The target was a HAD family phosphatase from Actinomycetota.

Target sequence: MTSPTPEAVVFDVGGVLVESPFESGLRWKEHHDIPDEVMMVMFREYAALPEPGAEPPMWHRVEVGELSLDDFMDAMRAEFSRVLPPGHRAHDLRAVDFNVFENAGAHWQIIHEVRRLREQGVATAILTNNVKEWADWRRVIPLDWFDVVVDSCEVGLRKPDPEIWRLTLGRLGVPAERAVFLDDHPLNVAAARALGMTGIEVGSDLDSVVAELRRLVPVRD

Starting binder sequence: NVKKLTNELKKVFFRVSIVRAELKEAGSEKAKELEKKLEELEKEFFILFKELREEMKKEEKKKK

A model of the two together, with the target as the first chain:
Amino acid sequence: MTSPTPEAVVFDVGGVLVESPFESGLRWKEHHDIPDEVMMVMFREYAALPEPGAEPPMWHRVEVGELSLDDFMDAMRAEFSRVLPPGHRAHDLRAVDFNVFENAGAHWQIIHEVRRLREQGVATAILTNNVKEWADWRRVIPLDWFDVVVDSCEVGLRKPDPEIWRLTLGRLGVPAERAVFLDDHPLNVAAARALGMTGIEVGSDLDSVVAELRRLVPVRD
Amino acid sequence: NVKKLTNELKKVFFRVSIVRAELKEAGSEKAKELEKKLEELEKEFFILFKELREEMKKEEKKKK
Repeated sequence: MTSPTPEAVVFDVGGVLVESPFESGLRWKEHHDIPDEVMMVMFREYAALPEPGAEPPMWHRVEVGELSLDDFMDAMRAEFSRVLPPGHRAHDLRAVDFNVFENAGAHWQIIHEVRRLREQGVATAILTNNVKEWADWRRVIPLDWFDVVVDSCEVGLRKPDPEIWRLTLGRLGVPAERAVFLDDHPLNVAAARALGMTGIEVGSDLDSVVAELRRLVPVRD
Repeated sequence: NVKKLTNELKKVFFRVSIVRAELKEAGSEKAKELEKKLEELEKEFFILFKELREEMKKEEKKKK
């Protein structure tokens, strides 16, 4: 059964509109001489999931604006004290130094599709799990090319909570069945699909992402 | 290449999230199996992380 032409396309930022934090984060690590042990602690916290009846993971609370990055770094240093010797340089890591998106490049191949979609009358949105202190993407992405920008730390919701998609779709004024969602995280893509959206999982092949967008919203002449 | 290794690293990271979600629902027998799987995934992440570092260094040298 063919779906009707999408009325909106919703984009993640990291790994979609800009370089993945797994690439930029490695450069950040090398640039700031961040120890491997710190990266492994961050990896575990980044992958953490909520447990019923317990506090959400610290990182999730940062992404919904409940905690500052300074609060998170204080907690990280306390964790370092349990696993690292007292003189280890990780104890000196500051919030101002912690930005895995440092110098992350824009994916202009995808961003140019945003402009095309707008010119064809398709609504465009950003939907990102973000950190309040990490605002650089707002300067490298032409935000005026998006009708709606939903930032997790501003709305108090994060992916994959279905409410953040409902909020985004509501602001766009389109039903889920008429919207496309792009994200590099398969759990987020699955969550969007469960709401009735078309999902595109963004991998390393940006040409295939552009081709899929053009299949869903053909180029008009 | 760097883009391929980055994608592989992301996949392992996302698998950790999936296995952790399964672990929350697991009984004690399954939980032991999943904990071992998490240990294996963490080792794989570290190996890929080191490989990505080495590949990035090689690509920087080729630009000279």

Structures and changes in binding alike were predicted by computation rather than measured in the laboratory.

## Mutant 1

Computationally, the binder carrying T6->Y/F13->W/F45->D bound far less favorably than the starting design, the initial baseline. It could not be placed reliably on the target. Binder F13 had nestled among target F22, F43, Y46 and A47, and F45 against target M40 and F43, so added bulk or charge may have disrupted this hydrophobic patch.

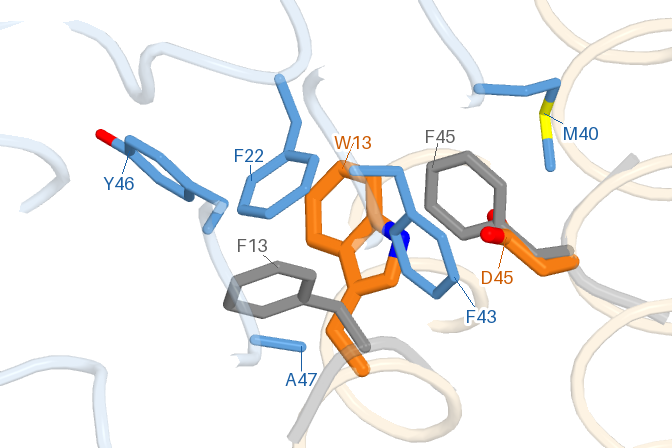
F13->W/F45->D overlaid on the earlier pose, with old side chains gray, new ones orange, and target F22, M40, F43, Y46 and A47 blue. Throughout, dashed lines are the polar contacts of just the one model drawn; a bond that most other predictions lack is treated as absent in the text.

## Mutant 2

The T6->N/F14->V/A21->M mutant was predicted to bind less strongly than the baseline. Binder T6 had rested on target F22 and E23, and F14 on target D184, H185 and P186. The mutant's placement was uncertain, leaving the cause unresolved.

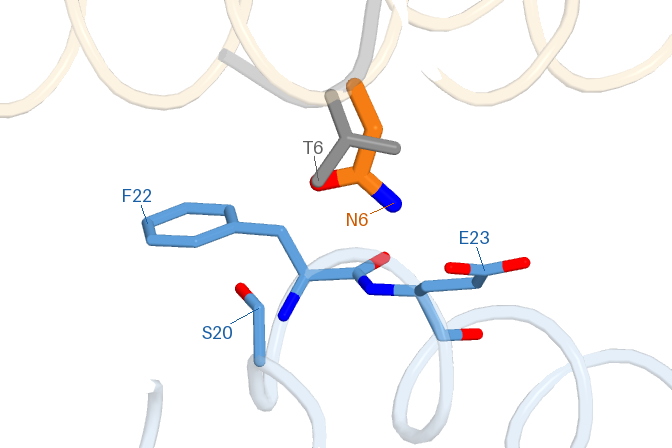
T6->N beside target S20, F22 and E23.

## Mutant 3

For N7->Y/R20->K/A21->V, the computed verdict was a greatly improved binder, which became the baseline. Y7 settled against target S204, and V21 bridged target L49 and L187, where alanine had only grazed L49. K20 kept target L49 but gave up A47 and a hydrogen bond to the R44 backbone. The added packing plausibly outweighed these losses, although no swap was tested alone.

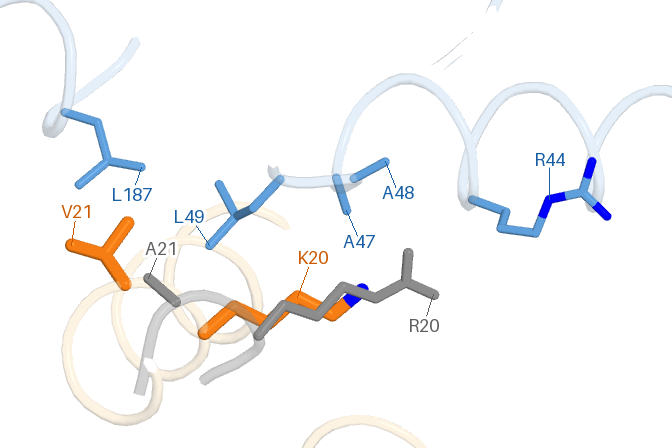
R20->K/A21->V near target R44, A47, L49 and L187.

## Mutant 4

In the model, the binder carrying K20->R/K24->L/F46->L bound comparably to the baseline and was not retained. R20 and L24 still met target L49, and L46 still met target M40. The lost hydrogen bond from binder K24 to the target P50 backbone appeared dispensable.

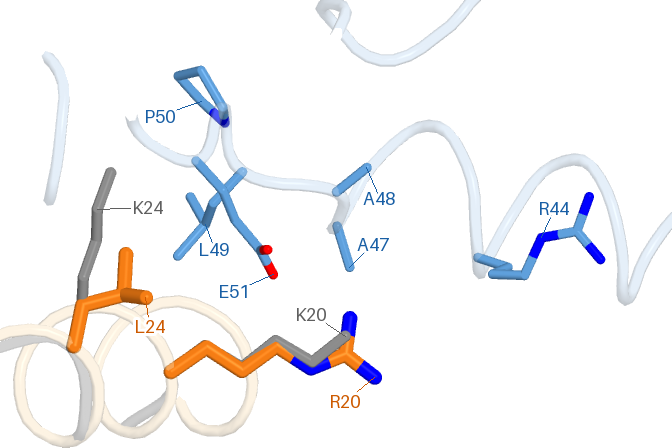
K20->R/K24->L near target L49, P50 and E51.

## Mutant 5

Predicted binding of L9->F/V21->L/F49->L was weaker than the baseline's. F9 gained target F22 and L26, but L21 lost target L187, and binder L49 lost target L26, M39, M40 and F43. Leucine probably could not cover the hydrophobic surface that the ring at position 49 had spanned.

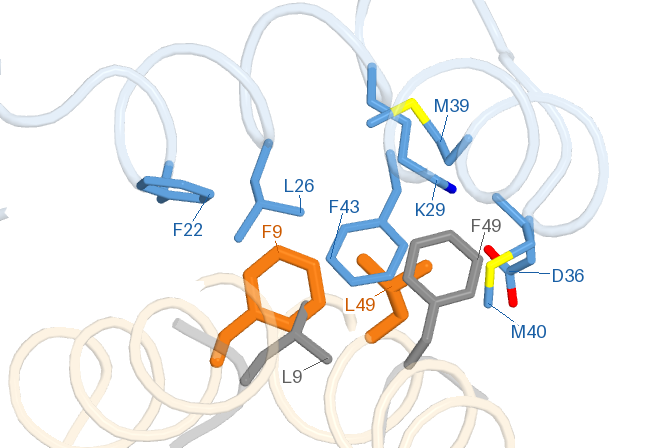
F49->L/L9->F among target F22, L26, M39, M40 and F43.

## Mutant 6

F13->A/K20->M/R53->Q yielded an impaired binder in the prediction. A13 no longer reached target Y46 or A47, and Q53 traded a salt bridge with target D36 for a hydrogen bond to E30. The broader contact of M20 along target A47 to P50 apparently did not compensate.

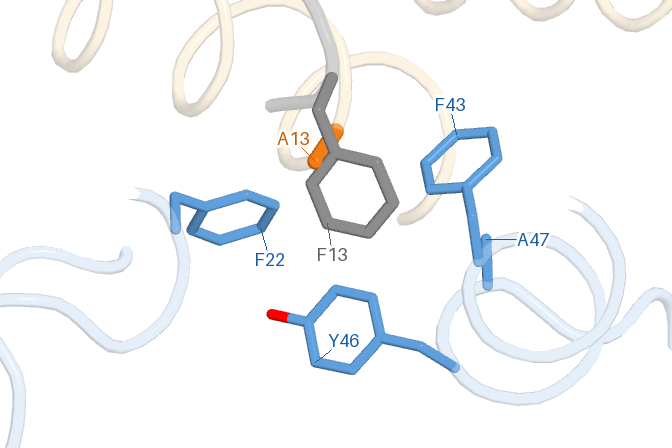
F13->A facing target F22, F43, Y46 and A47.

## Mutant 7

Computationally, K10->E/F46->V/L52->F bound unfavorably compared with the baseline. E10 placed a negative charge beside target D184, likely turning a salt bridge into repulsion. V46 also withdrew from target M40, while F52 added contact with target E30.

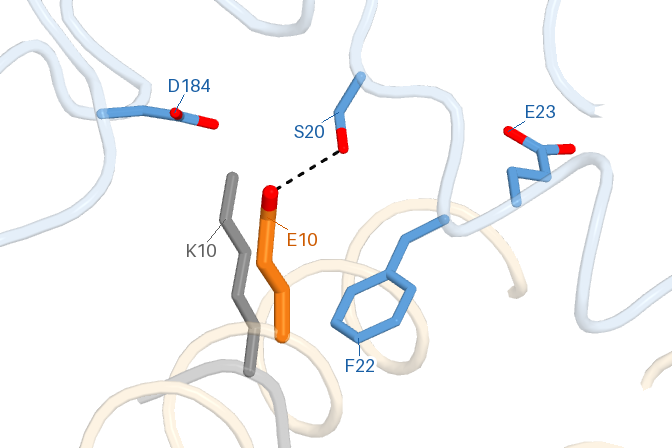
K10->E beside target S20, F22 and D184.

## Mutant 8

The S17->Q/I18->V/F49->Y mutant was predicted to bind more strongly and became the baseline. Reaching further than serine, Q17 hydrogen-bonded to target H185 and the Y46 backbone. Y49 hydrogen-bonded to target D36 while staying against L26, M40 and F43, and V18 kept target L187. The gain may reflect polar bonds added around largely preserved packing.

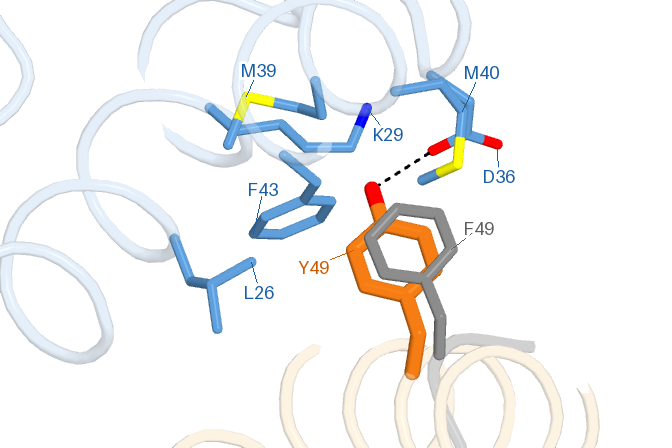
F49->Y among target L26, D36, M40 and F43.

## Mutant 9

For Y7->T/V18->M/V21->I, the computed verdict was impaired binding. The smaller T7 lost target G203, M18 shifted from target L187 to P186, and I21 kept valine's partners. Reduced coverage of the target's G203 loop was one possible cause.

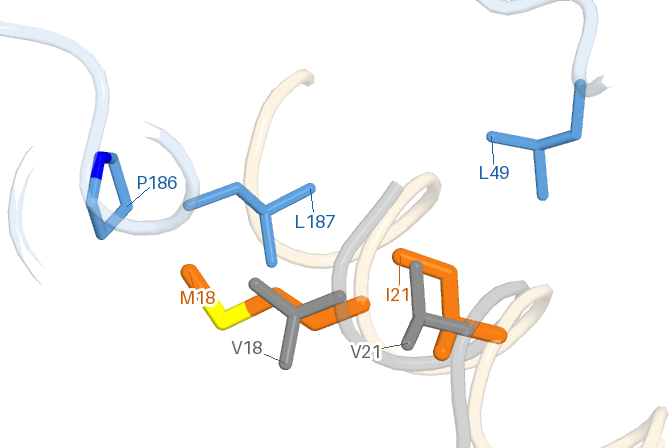
V21->I/V18->M near target L49, P186 and L187.

## Mutant 10

In the model, F14->D/E42->Q/K63->R bound comparably to the baseline, which was kept. D14 held only target P186, losing D184 and H185, while binder positions 42 and 63 made no lasting contact before or after. A new hydrogen bond from binder K10 to the target D184 backbone may have offset the missing ring.

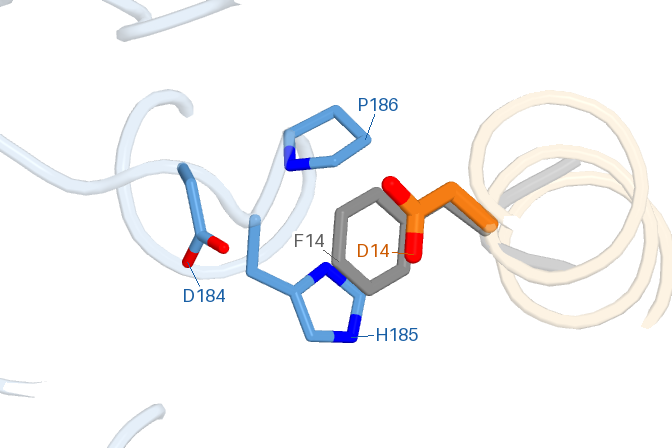
F14->D beside target D184, H185 and P186.

## Mutant 11

Predicted binding of F13->Y/V18->A/K24->E was far weaker than the baseline's. A18 lost target L187, and E24 lost the hydrogen bond to target P50 while bringing an acid near target E51. Y13 kept phenylalanine's neighbors, although its hydroxyl may have been costly in that nonpolar pocket.

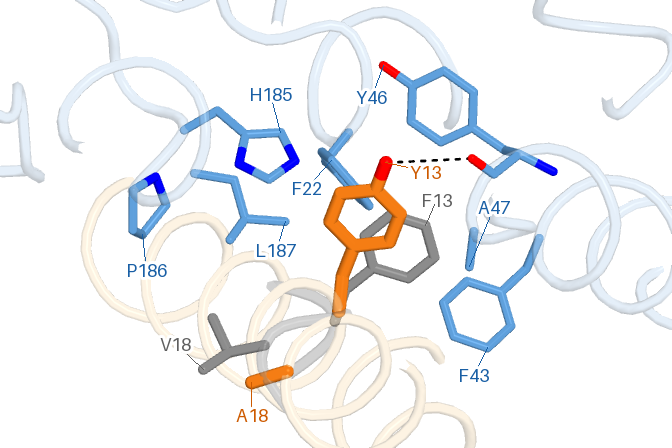
F13->Y/V18->A with target F22, F43, Y46 and L187.

## Mutant 12

L9->F/F46->D/K57->S gave an impaired binder in the prediction. F9 added target F43 to its F22 contact, but D46 scarcely reached target M40, and S57 lost a glancing contact with target E30. An acid was presumably a poor partner for the nonpolar methionine.

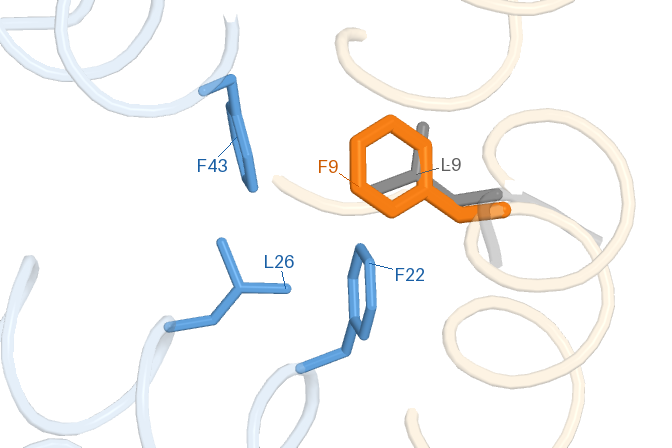
L9->F beside target F22, L26 and F43.

## Mutant 13

Computationally, Y7->L/F14->K/F46->L bound far less favorably than the baseline. L7 lost target G203, and L46 only brushed target M40. K14 formed a salt bridge with target D184 while binder K10 lost its own, suggesting that the lysines competed for one carboxylate.

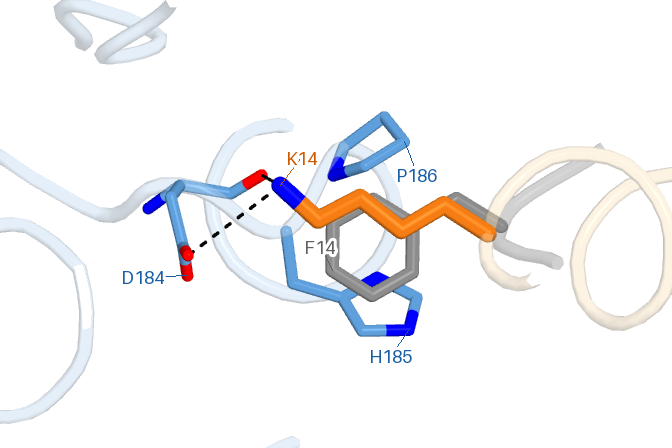
F14->K beside target D184, H185 and P186.

## Mutant 14

The K24->R/F46->M/M56->E mutant was predicted to bind about as strongly as the baseline and was set aside. R24 preserved the hydrogen bond to target P50, and M46 stayed against target M40. E56 gave up packing on target L26, R27 and E30 and brought a like charge near E30; the contacts did not explain why this was tolerated.

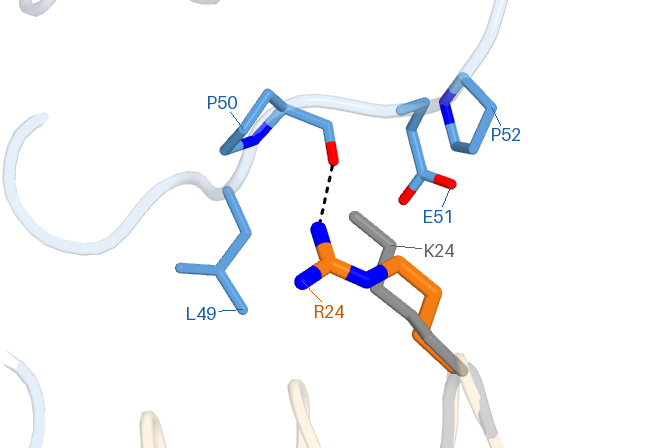
K24->R near target L49, P50 and E51.

## Mutant 15

For R15->K/L52->A/K57->R, the computed verdict was an improved binder, and the swaps were kept. R57 formed a salt bridge with target E30, which lysine had hardly touched, plausibly outweighing its proximity to target K29. A52 largely released target L26, and binder position 15 remained without stable contact.

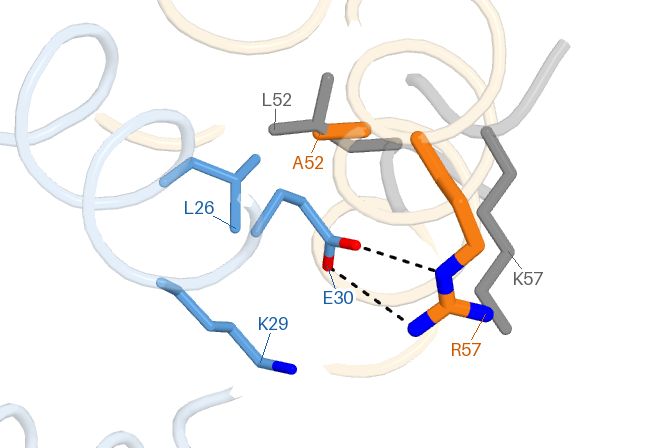
K57->R/L52->A near target L26, K29 and E30.

## What the predictions favored

The best design combined the swaps of mutants 3, 8 and 15 and was predicted to bind far better than the starting design.

Final binder sequence: NVKKLTYELKKVFFKVQVVKVELKEAGSEKAKELEKKLEELEKEFFILYKEAREEMRKEEKKKK

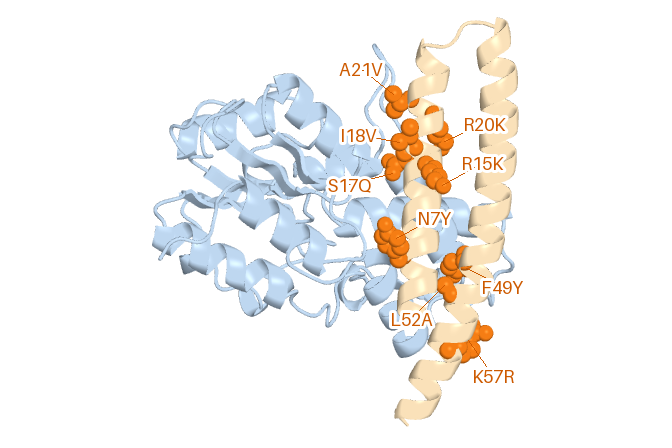
The final complex, with the target pale blue, the binder pale orange and side chains that differ from the start as orange spheres.

Because swaps were always made together, preferences at single positions remain inferences. On the binder's first helix, the predictions favored phenylalanine at 13 for the aromatic pocket of target F22, F43 and Y46, lysine at 10 for target D184, and glutamine at 17 to hydrogen-bond with target Y46 and H185. Tyrosine at 7 covered target G203 and S204, while compact valines at 18 and 21 suited target L187 and L49.

On the second helix, they favored tyrosine at 49, joining hydrophobic packing to a hydrogen bond with target D36, and arginines at 53 and 57 opposite target D36 and E30.

The changes to avoid, all found in mutants with weaker predicted binding, were replacing binder F13, shrinking Y7 or the ring at 49, enlarging L9 or V21, placing acids at 10, 24 or 46, and adding a lysine at 14.